# Side-chain swaps in a nanobody against ribosomal silencing factor RsfS

The target was ribosomal silencing factor RsfS from an unclassified Geomicrobium.

Target sequence: MNDQPLVKLAVQAADSKNAQNIKVLHMNGISVVADYFMITHGSSVKQVHAIASEVKEQAEKNGYETKRMEGYREGRWVLIDLGDVVAHVFHEDDRLYYNLEKLWGEADQIEVGRMLA

Starting nanobody, numbered sequentially along the chain rather than by an antibody scheme: QVQLQESGGGLVQAGGSLRLSCAAAGRTFSTYSTGWFRQAPGKEREFVGTMSFVLGVTYYADSVKGRFIISRDNAKNTVYLQMNSLKPEDTAVYYCAASNRYFPNDDEYDYWGQGTQVTVSS

This is the structural model for those sequences.
Amino acid sequence: MNDQPLVKLAVQAADSKNAQNIKVLHMNGISVVADYFMITHGSSVKQVHAIASEVKEQAEKNGYETKRMEGYREGRWVLIDLGDVVAHVFHEDDRLYYNLEKLWGEADQIEVGRMLA
Amino acid sequence: QVQLQESGGGLVQAGGSLRLSCAAAGRTFSTYSTGWFRQAPGKEREFVGTMSFVLGVTYYADSVKGRFIISRDNAKNTVYLQMNSLKPEDTAVYYCAASNRYFPNDDEYDYWGQGTQVTVSS
Repeated sequence: MNDQPLVKLAVQAADSKNAQNIKVLHMNGISVVADYFMITHGSSVKQVHAIASEVKEQAEKNGYETKRMEGYREGRWVLIDLGDVVAHVFHEDDRLYYNLEKLWGEADQIEVGRMLA
Repeated sequence: QVQLQESGGGLVQAGGSLRLSCAAAGRTFSTYSTGWFRQAPGKEREFVGTMSFVLGVTYYADSVKGRFIISRDNAKNTVYLQMNSLKPEDTAVYYCAASNRYFPNDDEYDYWGQGTQVTVSS
């Protein structure tokens, strides 16, 4: 069962800022930094900022340290390393361009709907 | 400090292949990604591709996608650029660069090699 508190927290934080197409990948050792990636997008730089900030803030309020945050200023691809979870918040145009979930096609995709209930 | 040195450049016929090497000298190779760039005479330096070791991602410019492959040999602390199906427009000085970012933009590479010339003749 994929009842990871940090994953659920990140998904719920992103959803609270109307993040679109939230996907969670179980990396199975593909990434050396995290067990899970959350991938989502916003429709504007402003929304990408809001999503990324909320994910970071909610994680920190719940005792998780932000180990690294990259790309926030540009708002095209914000990467937030929360330890066991790395959140990837894209501008929607960049998500189509990079298509990172296809690049990690070996990773198991986790059902997000159960985390939003 | 990381010092990078490219090698493997040279003259090759169109349609041919060439493998460039990017060797890191110095202490711990504590960077998270290695990128390849190229600069043709009279043109701005352009991105070729990058490998993020920590994210498990390789990403390429459209002009080289499907023809160029980045790989890494951790034991030798070396990153390679395998260039296949070379075209005259691939002629350039090729540079490797390393970053402490997980997925750096073009201006976020901290260490640069000296460059190696690749010339593709028709």

All structures and binding effects here were computed, and none has been checked by experiment.

## F53L

The starting nanobody served as the first template. Its F53, in CDR2, only grazed target V32. With F53L, predicted affinity fell sharply.

The variant could not be placed reliably on the target. So faint a contact does not explain the loss, although the ring may have helped support the loop.

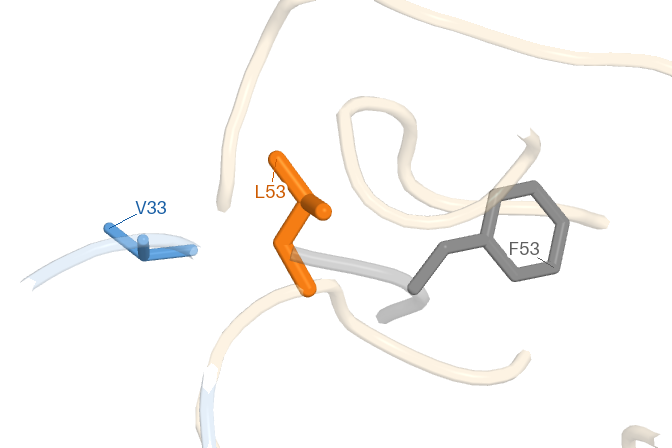
F53L near target V33, with the old side chain in gray, the new one in orange and the target in blue. In every panel, a dashed line is a polar contact in that particular model; the text goes by what most predictions agree on, which may be fewer bonds.

## Y59D

Binder Y59, also in CDR2, rested against target Y98. Y59D was likely a major setback for binding.

No convincing complex emerged. Aspartate is short and costly to strip of water, so it was probably a poor substitute for a ring lying against another aromatic side chain.

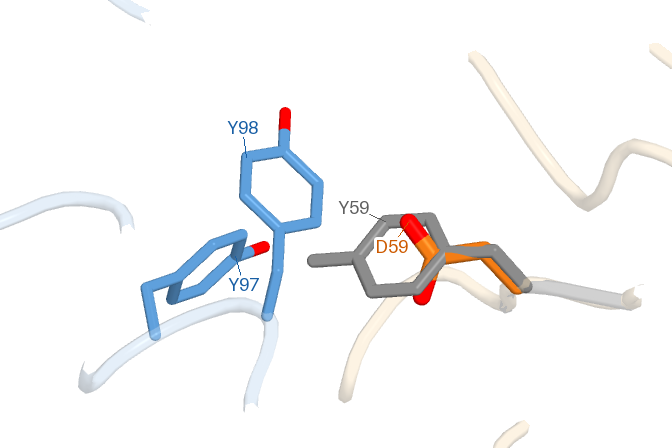
Y59D overlaid on the template's pose, beside target Y97 and Y98.

## Y32T+G56R+F103M

In the template, Y32 of CDR1 lay against target R68, G56 of CDR2 brushed target I30 and W104, and F103 of CDR3 leaned on target W77. This variant was expected to bind about as well as the template, and it was not kept.

T32 had no lasting contact. R56 lay against target I30 and hydrogen-bonded to its backbone. M103 touched target E70, W77, V78 and L79, and its backbone hydrogen-bonded to E70. Gains and losses may have cancelled, or each swap may have mattered little.

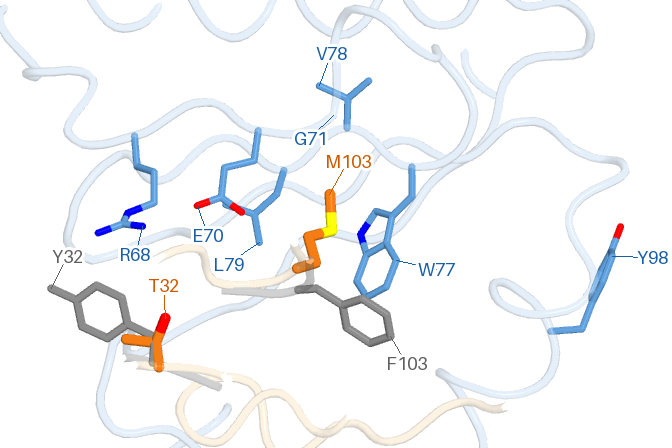
F103M and Y32T with target R68, E70, W77, V78 and L79.

## F29S+Y59I+Y102W

Binder F29 in CDR1 had no steady partner, and Y59 touched target Y98. Y102 in CDR3 sat among target V33, R68, L79 and D81, hydrogen-bonding to D81 and, through its backbone, to E70. With these swaps, modelled affinity climbed, and the variant became the template.

W102 gave up the D81 hydrogen bond but kept the other contacts and also reached target V86. I59 still met target Y98, and S29 stayed free. Binder V54 lost its backbone bond to target S31 and its packing against V32. The larger indole plausibly filled this partly hydrophobic site better, but no swap here was tested alone.

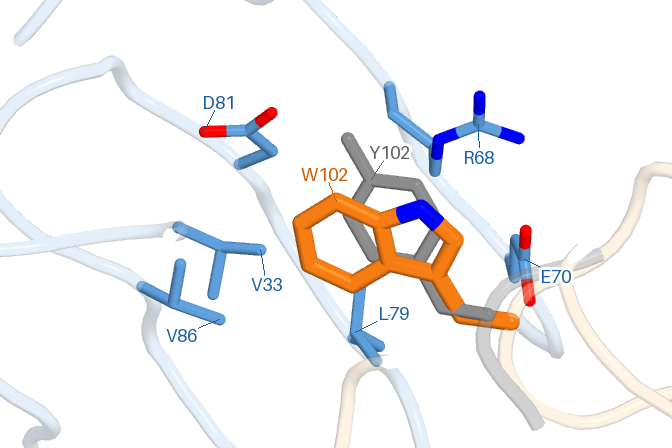
Y102W among target V33, R68, E70, L79, D81 and V86.

## L55V

In the new template, L55 of CDR2 nestled against target W77 and L79. L55V was likely a severe setback.

The model found no dependable binding arrangement. Valine is also hydrophobic, but it is shorter and branches nearer the backbone, which suggested that this patch needed leucine's reach and shape.

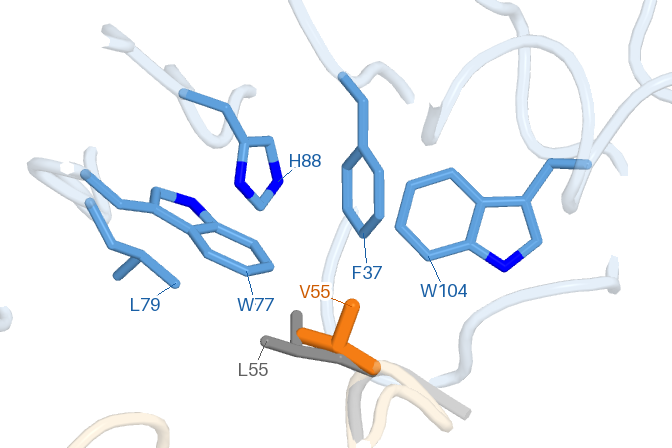
L55V with target F37, W77, L79, H88 and W104.

## N105R

Binder N105, in CDR3, hydrogen-bonded to E74 on a target helix. The N105R variant was predicted to bind more tightly than the template, and it was carried forward.

R105 lay along target E74 and formed a salt bridge with it. It also came near the like charge of target R73, but pairing a long, positive side chain with the glutamate apparently outweighed that repulsion.

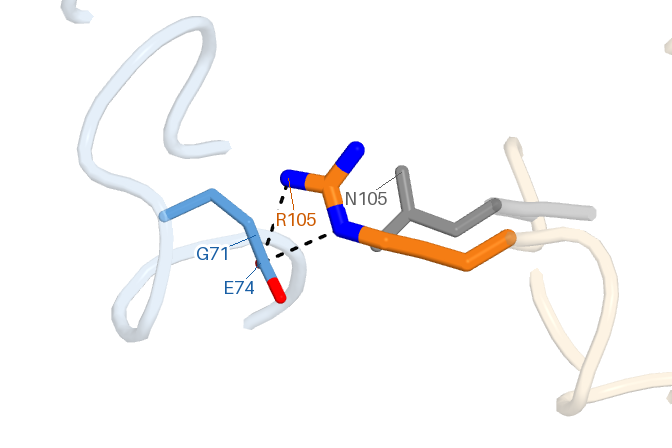
N105R beside target G71 and E74.

## Y32R+F103N+R105N

Binder Y32 touched target R68, and R105 paired with target E74. Binder F103 contacted target W77 and Y98, with a backbone hydrogen bond to E70. When all three were swapped, computed affinity dropped steeply.

The nanobody shifted on the target. R32 sat near the similarly charged target R68, and N105 traded the salt bridge for contact with target W77 and L96. N103 kept its E70 bond and W77 contact and bonded to the W77 backbone, but left target Y98. Binder I59 also lost Y98, and W102 lost target V86.

New contacts, including a salt bridge from binder D62 to target R95, evidently did not compensate. Repulsion, lost aromatic packing and the undoing of N105R could all have contributed.

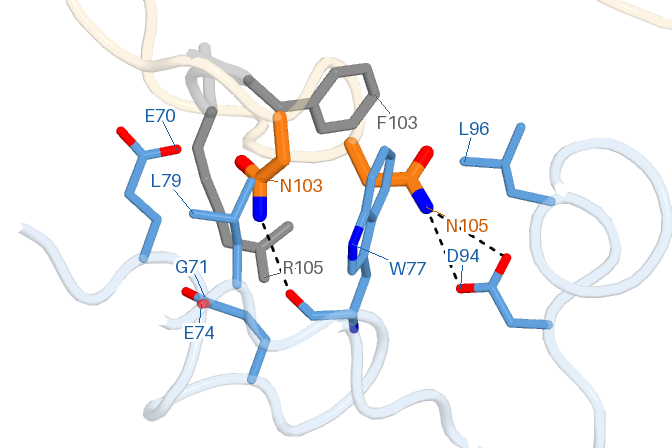
F103N and R105N with target E70, E74, W77 and L96.

## R101K+W102L

In CDR3, R101 lay against target E70, while W102 occupied the site lined by target V33, R68, L79, D81 and V86. R101K+W102L was likely a large step backward.

No trustworthy pose was found. Lysine preserved the charge, whereas leucine removed a broad ring, so W102L was the more natural suspect, though the two were not separated.

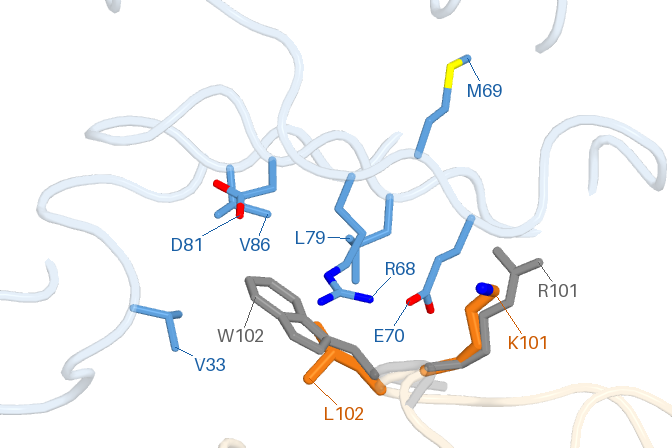
W102L and R101K overlaid on the template's pose, with target V33, R68, E70, L79, D81 and V86.

## L55Y+I59V+F103S

Binder L55 touched target W77 and L79, I59 touched target Y98, and F103 spanned both of those aromatics. This variant was expected to bind far less tightly than the template.

Its position on the target was too uncertain to read contacts from. Tyrosine may have crowded the site at 55, while valine and serine offered less nonpolar surface to the target's rings.

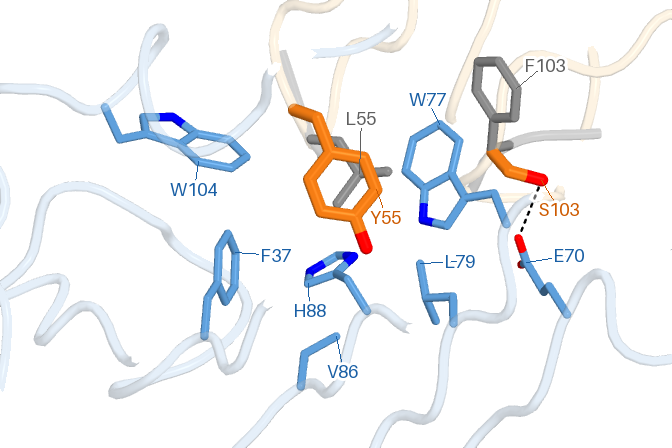
L55Y and F103S with target F37, E70, W77, L79 and W104.

## Y32D+W102G+R105K

Binder Y32 and W102 both met target R68, with W102 also reaching V33, L79, D81 and V86. Binder R105 held target E74. With this combination, predicted affinity plunged.

The model could not settle on a complex. Glycine removed the entire indole and probably loosened CDR3, which could have overwhelmed any attraction between D32 and target R68.

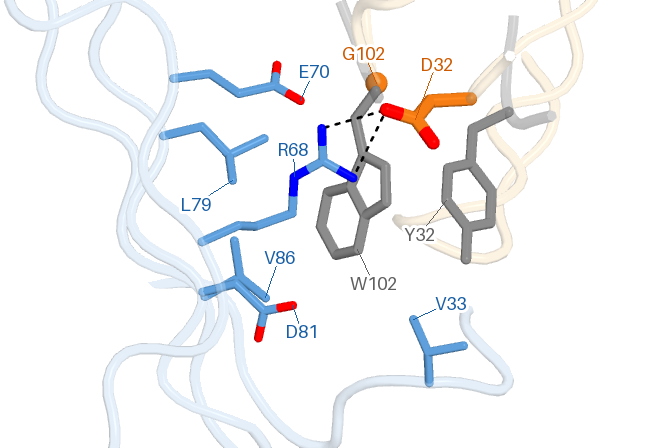
W102G and Y32D with target V33, R68, E70, L79, D81 and V86.

## G56A

Binder G56 now only skimmed target L103. G56A was likely a wash, and the template kept its glycine.

A56 lightly touched target I30 and W104. Nearby, binder V54 regained its backbone bond to target S31, L55 met target F37, and V57 met target W104. There seemed to be room for a methyl group, but the extra contacts brought no clear predicted benefit.

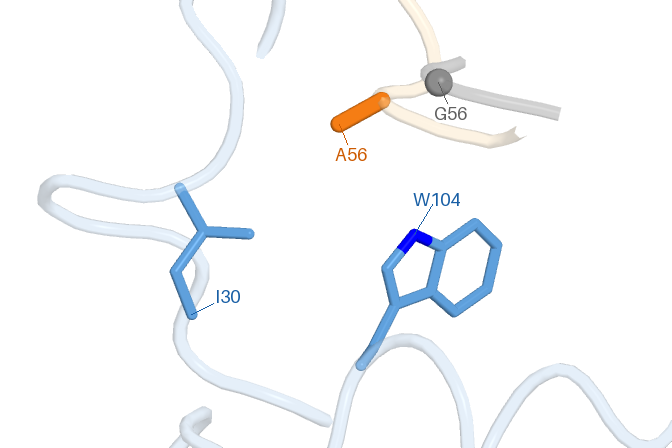
G56A near target I30 and W104.

## L55I

Binder L55, against target W77 and L79, was exchanged for its isomer. The L55I variant was predicted to bind much more weakly than the template.

I55 contacted target W104 instead, and binder F103 lost target Y98. Since size and hydrophobicity hardly changed, shape was the probable cause. Isoleucine, like valine, branches next to the backbone.

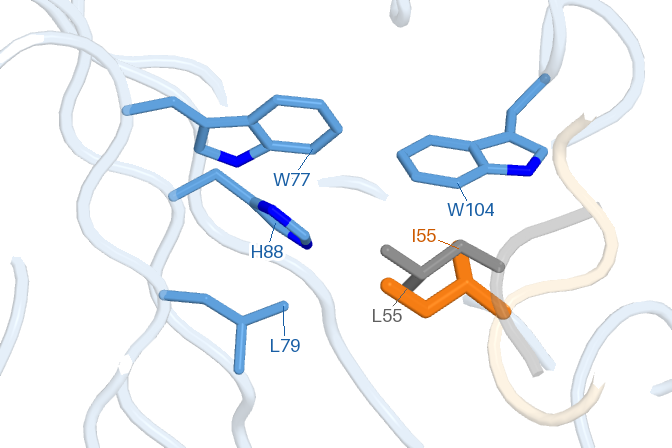
L55I with target W77, L79, H88 and W104.

## T31I+V57L

Binder T31 in CDR1 made no persistent contact, while V57 in CDR2 rested on the target's helical L100 and L103. With T31I+V57L, computed affinity rose, and both swaps entered the template.

L57 kept those partners and extended to target W77, whereas I31 remained unengaged. Binder L55 gained target W104, and binder D107 formed a salt bridge with target R73. Leucine's extra reach across the hydrophobic surface was the simplest explanation, though an indirect effect of I31 could not be excluded.

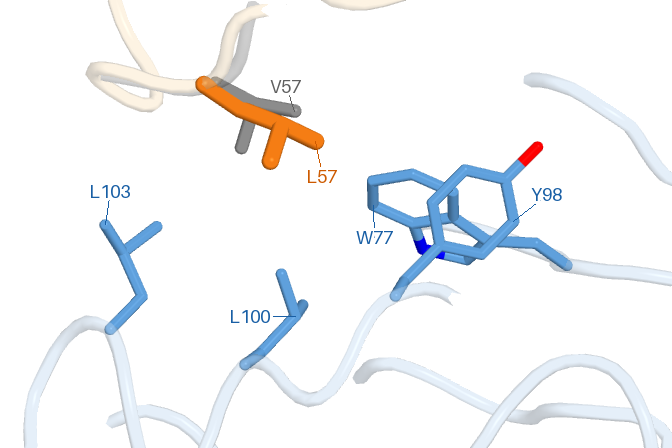
V57L with target W77, Y98, L100 and L103.

## L55I+L57Q+R101L

Together, binder L55 and L57 covered target W77, L79, L100, L103 and W104, while R101 lay against target E70. Swapping all three was likely very damaging.

No reliable arrangement was obtained. L55I had already done badly alone and may have been enough. A polar glutamine on the hydrophobic patch and the loss of a positive charge beside E70 could have added to the cost.

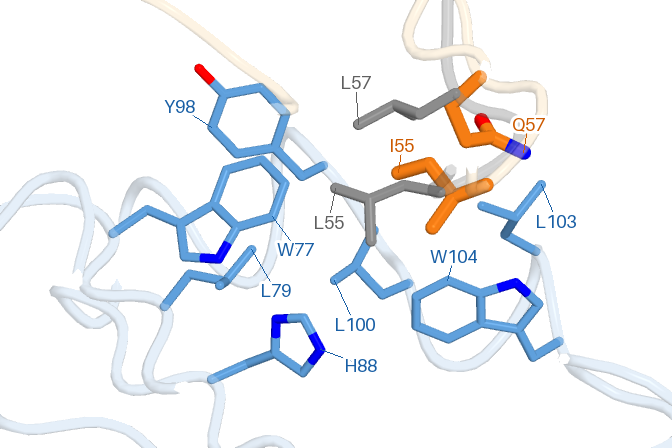
L55I and L57Q overlaid on the template's pose, with target W77, L79, L100, L103 and W104.

## Y32P+I59Y

Binder Y32 leaned on target R68, and I59 on target Y98. The Y32P+I59Y variant was expected to hold the target far more weakly than the template.

The modelled complex was too doubtful to interpret. Tyrosine at 59 had been accommodated in the starting design, so suspicion fell on proline, which restricts the backbone and may have distorted CDR1.

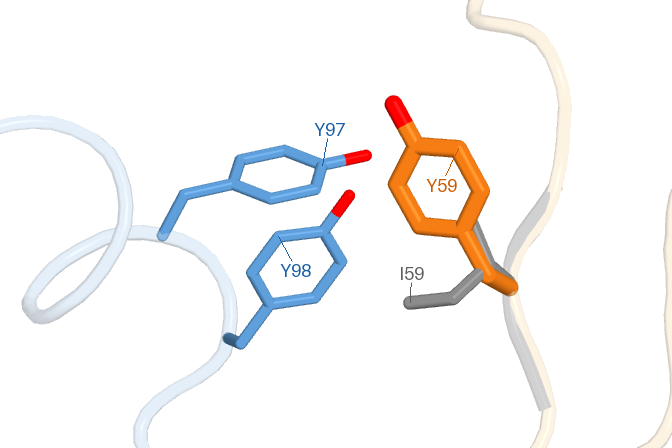
I59Y overlaid on the template's pose, beside target Y97 and Y98.

## W102Y+F103Y+R105K

Binder W102 reached target V86 within its site, and F103 touched target W77 and Y98. Binder R105 paired with target E74 and by now also hydrogen-bonded to the W77 backbone. With these conservative swaps, predicted affinity declined.

Y102 recovered the hydrogen bond to target D81 but lost V86, Y103 kept phenylalanine's contacts, and K105 found no steady partner. Binder L55 lost target W77 and W104, and D107 lost target R73, although V54 regained target S31 and V32. The loss could not be assigned to one swap, but it suggested that positive charge alone did not replace arginine at 105.

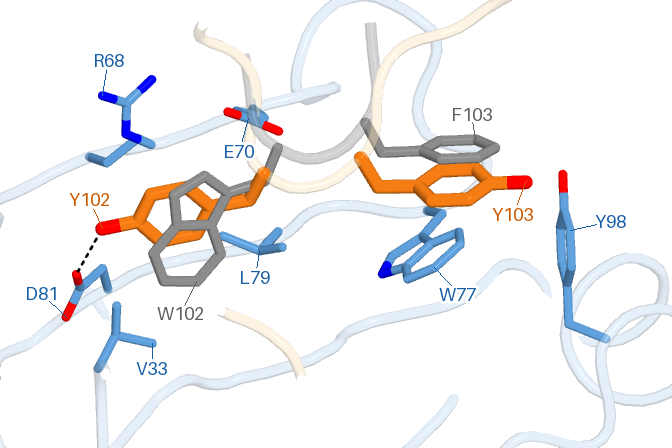
W102Y and F103Y with target V33, R68, E70, W77, L79, D81 and Y98.

## L55G+G56Y+I59F

Binder L55 sat against target W77, L79 and W104, G56 grazed target L103, and I59 met target Y98. This variant was predicted to bind much less tightly than the template.

It had no well-defined placement. Removing the leucine probably left a gap that larger rings at 56 and 59 could not fill, and those rings may have caused crowding of their own.

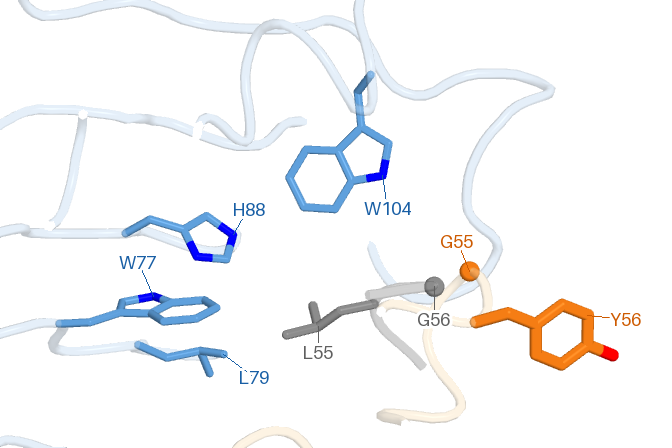
L55G and G56Y overlaid on the template's pose, with target W77, L79, H88 and W104.

## The resulting design and what the predictions favored

The best design overall carried F29S+T31I+V57L+Y59I+Y102W+N105R. It was predicted to bind far better than the starting nanobody, and its interface was modelled with confidence.

Final sequence: QVQLQESGGGLVQAGGSLRLSCAAAGRTSSIYSTGWFRQAPGKEREFVGTMSFVLGLTIYADSVKGRFIISRDNAKNTVYLQMNSLKPEDTAVYYCAASNRWFPRDDEYDYWGQGTQVTVSS

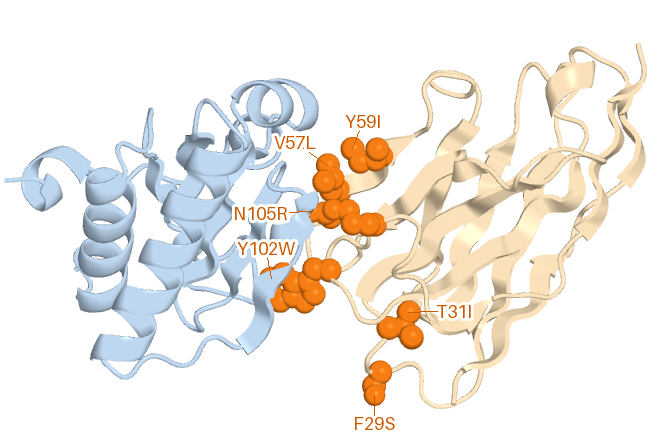
The whole final complex, with the target in pale blue, the binder in pale orange and side chains that differ from the start as orange spheres.

The predictions favored closely fitted hydrophobic side chains around target W77, L79 and Y98. In the binder's CDR2, that meant leucine at 55, supported by L57 reaching target L100 and L103 and by I59 against target Y98. Binder F53 was worth keeping despite its scant contact.

In CDR3, the favored set was tryptophan at 102 across the target's strand residues R68, L79, D81 and V86, with a sizeable nonpolar residue such as phenylalanine at 103. Complementary charges completed the interface, with binder R105 paired to target E74, D107 paired to target R73, and R101 beside target E70. Of the retained swaps, only N105R was shown to help the prediction on its own.

The predictions argued most directly against valine or isoleucine at binder position 55, leucine at 53 and aspartate at 59. Combined swaps also cautioned against shrinking 102, placing small polar residues at 103, or putting proline or a charge at 32.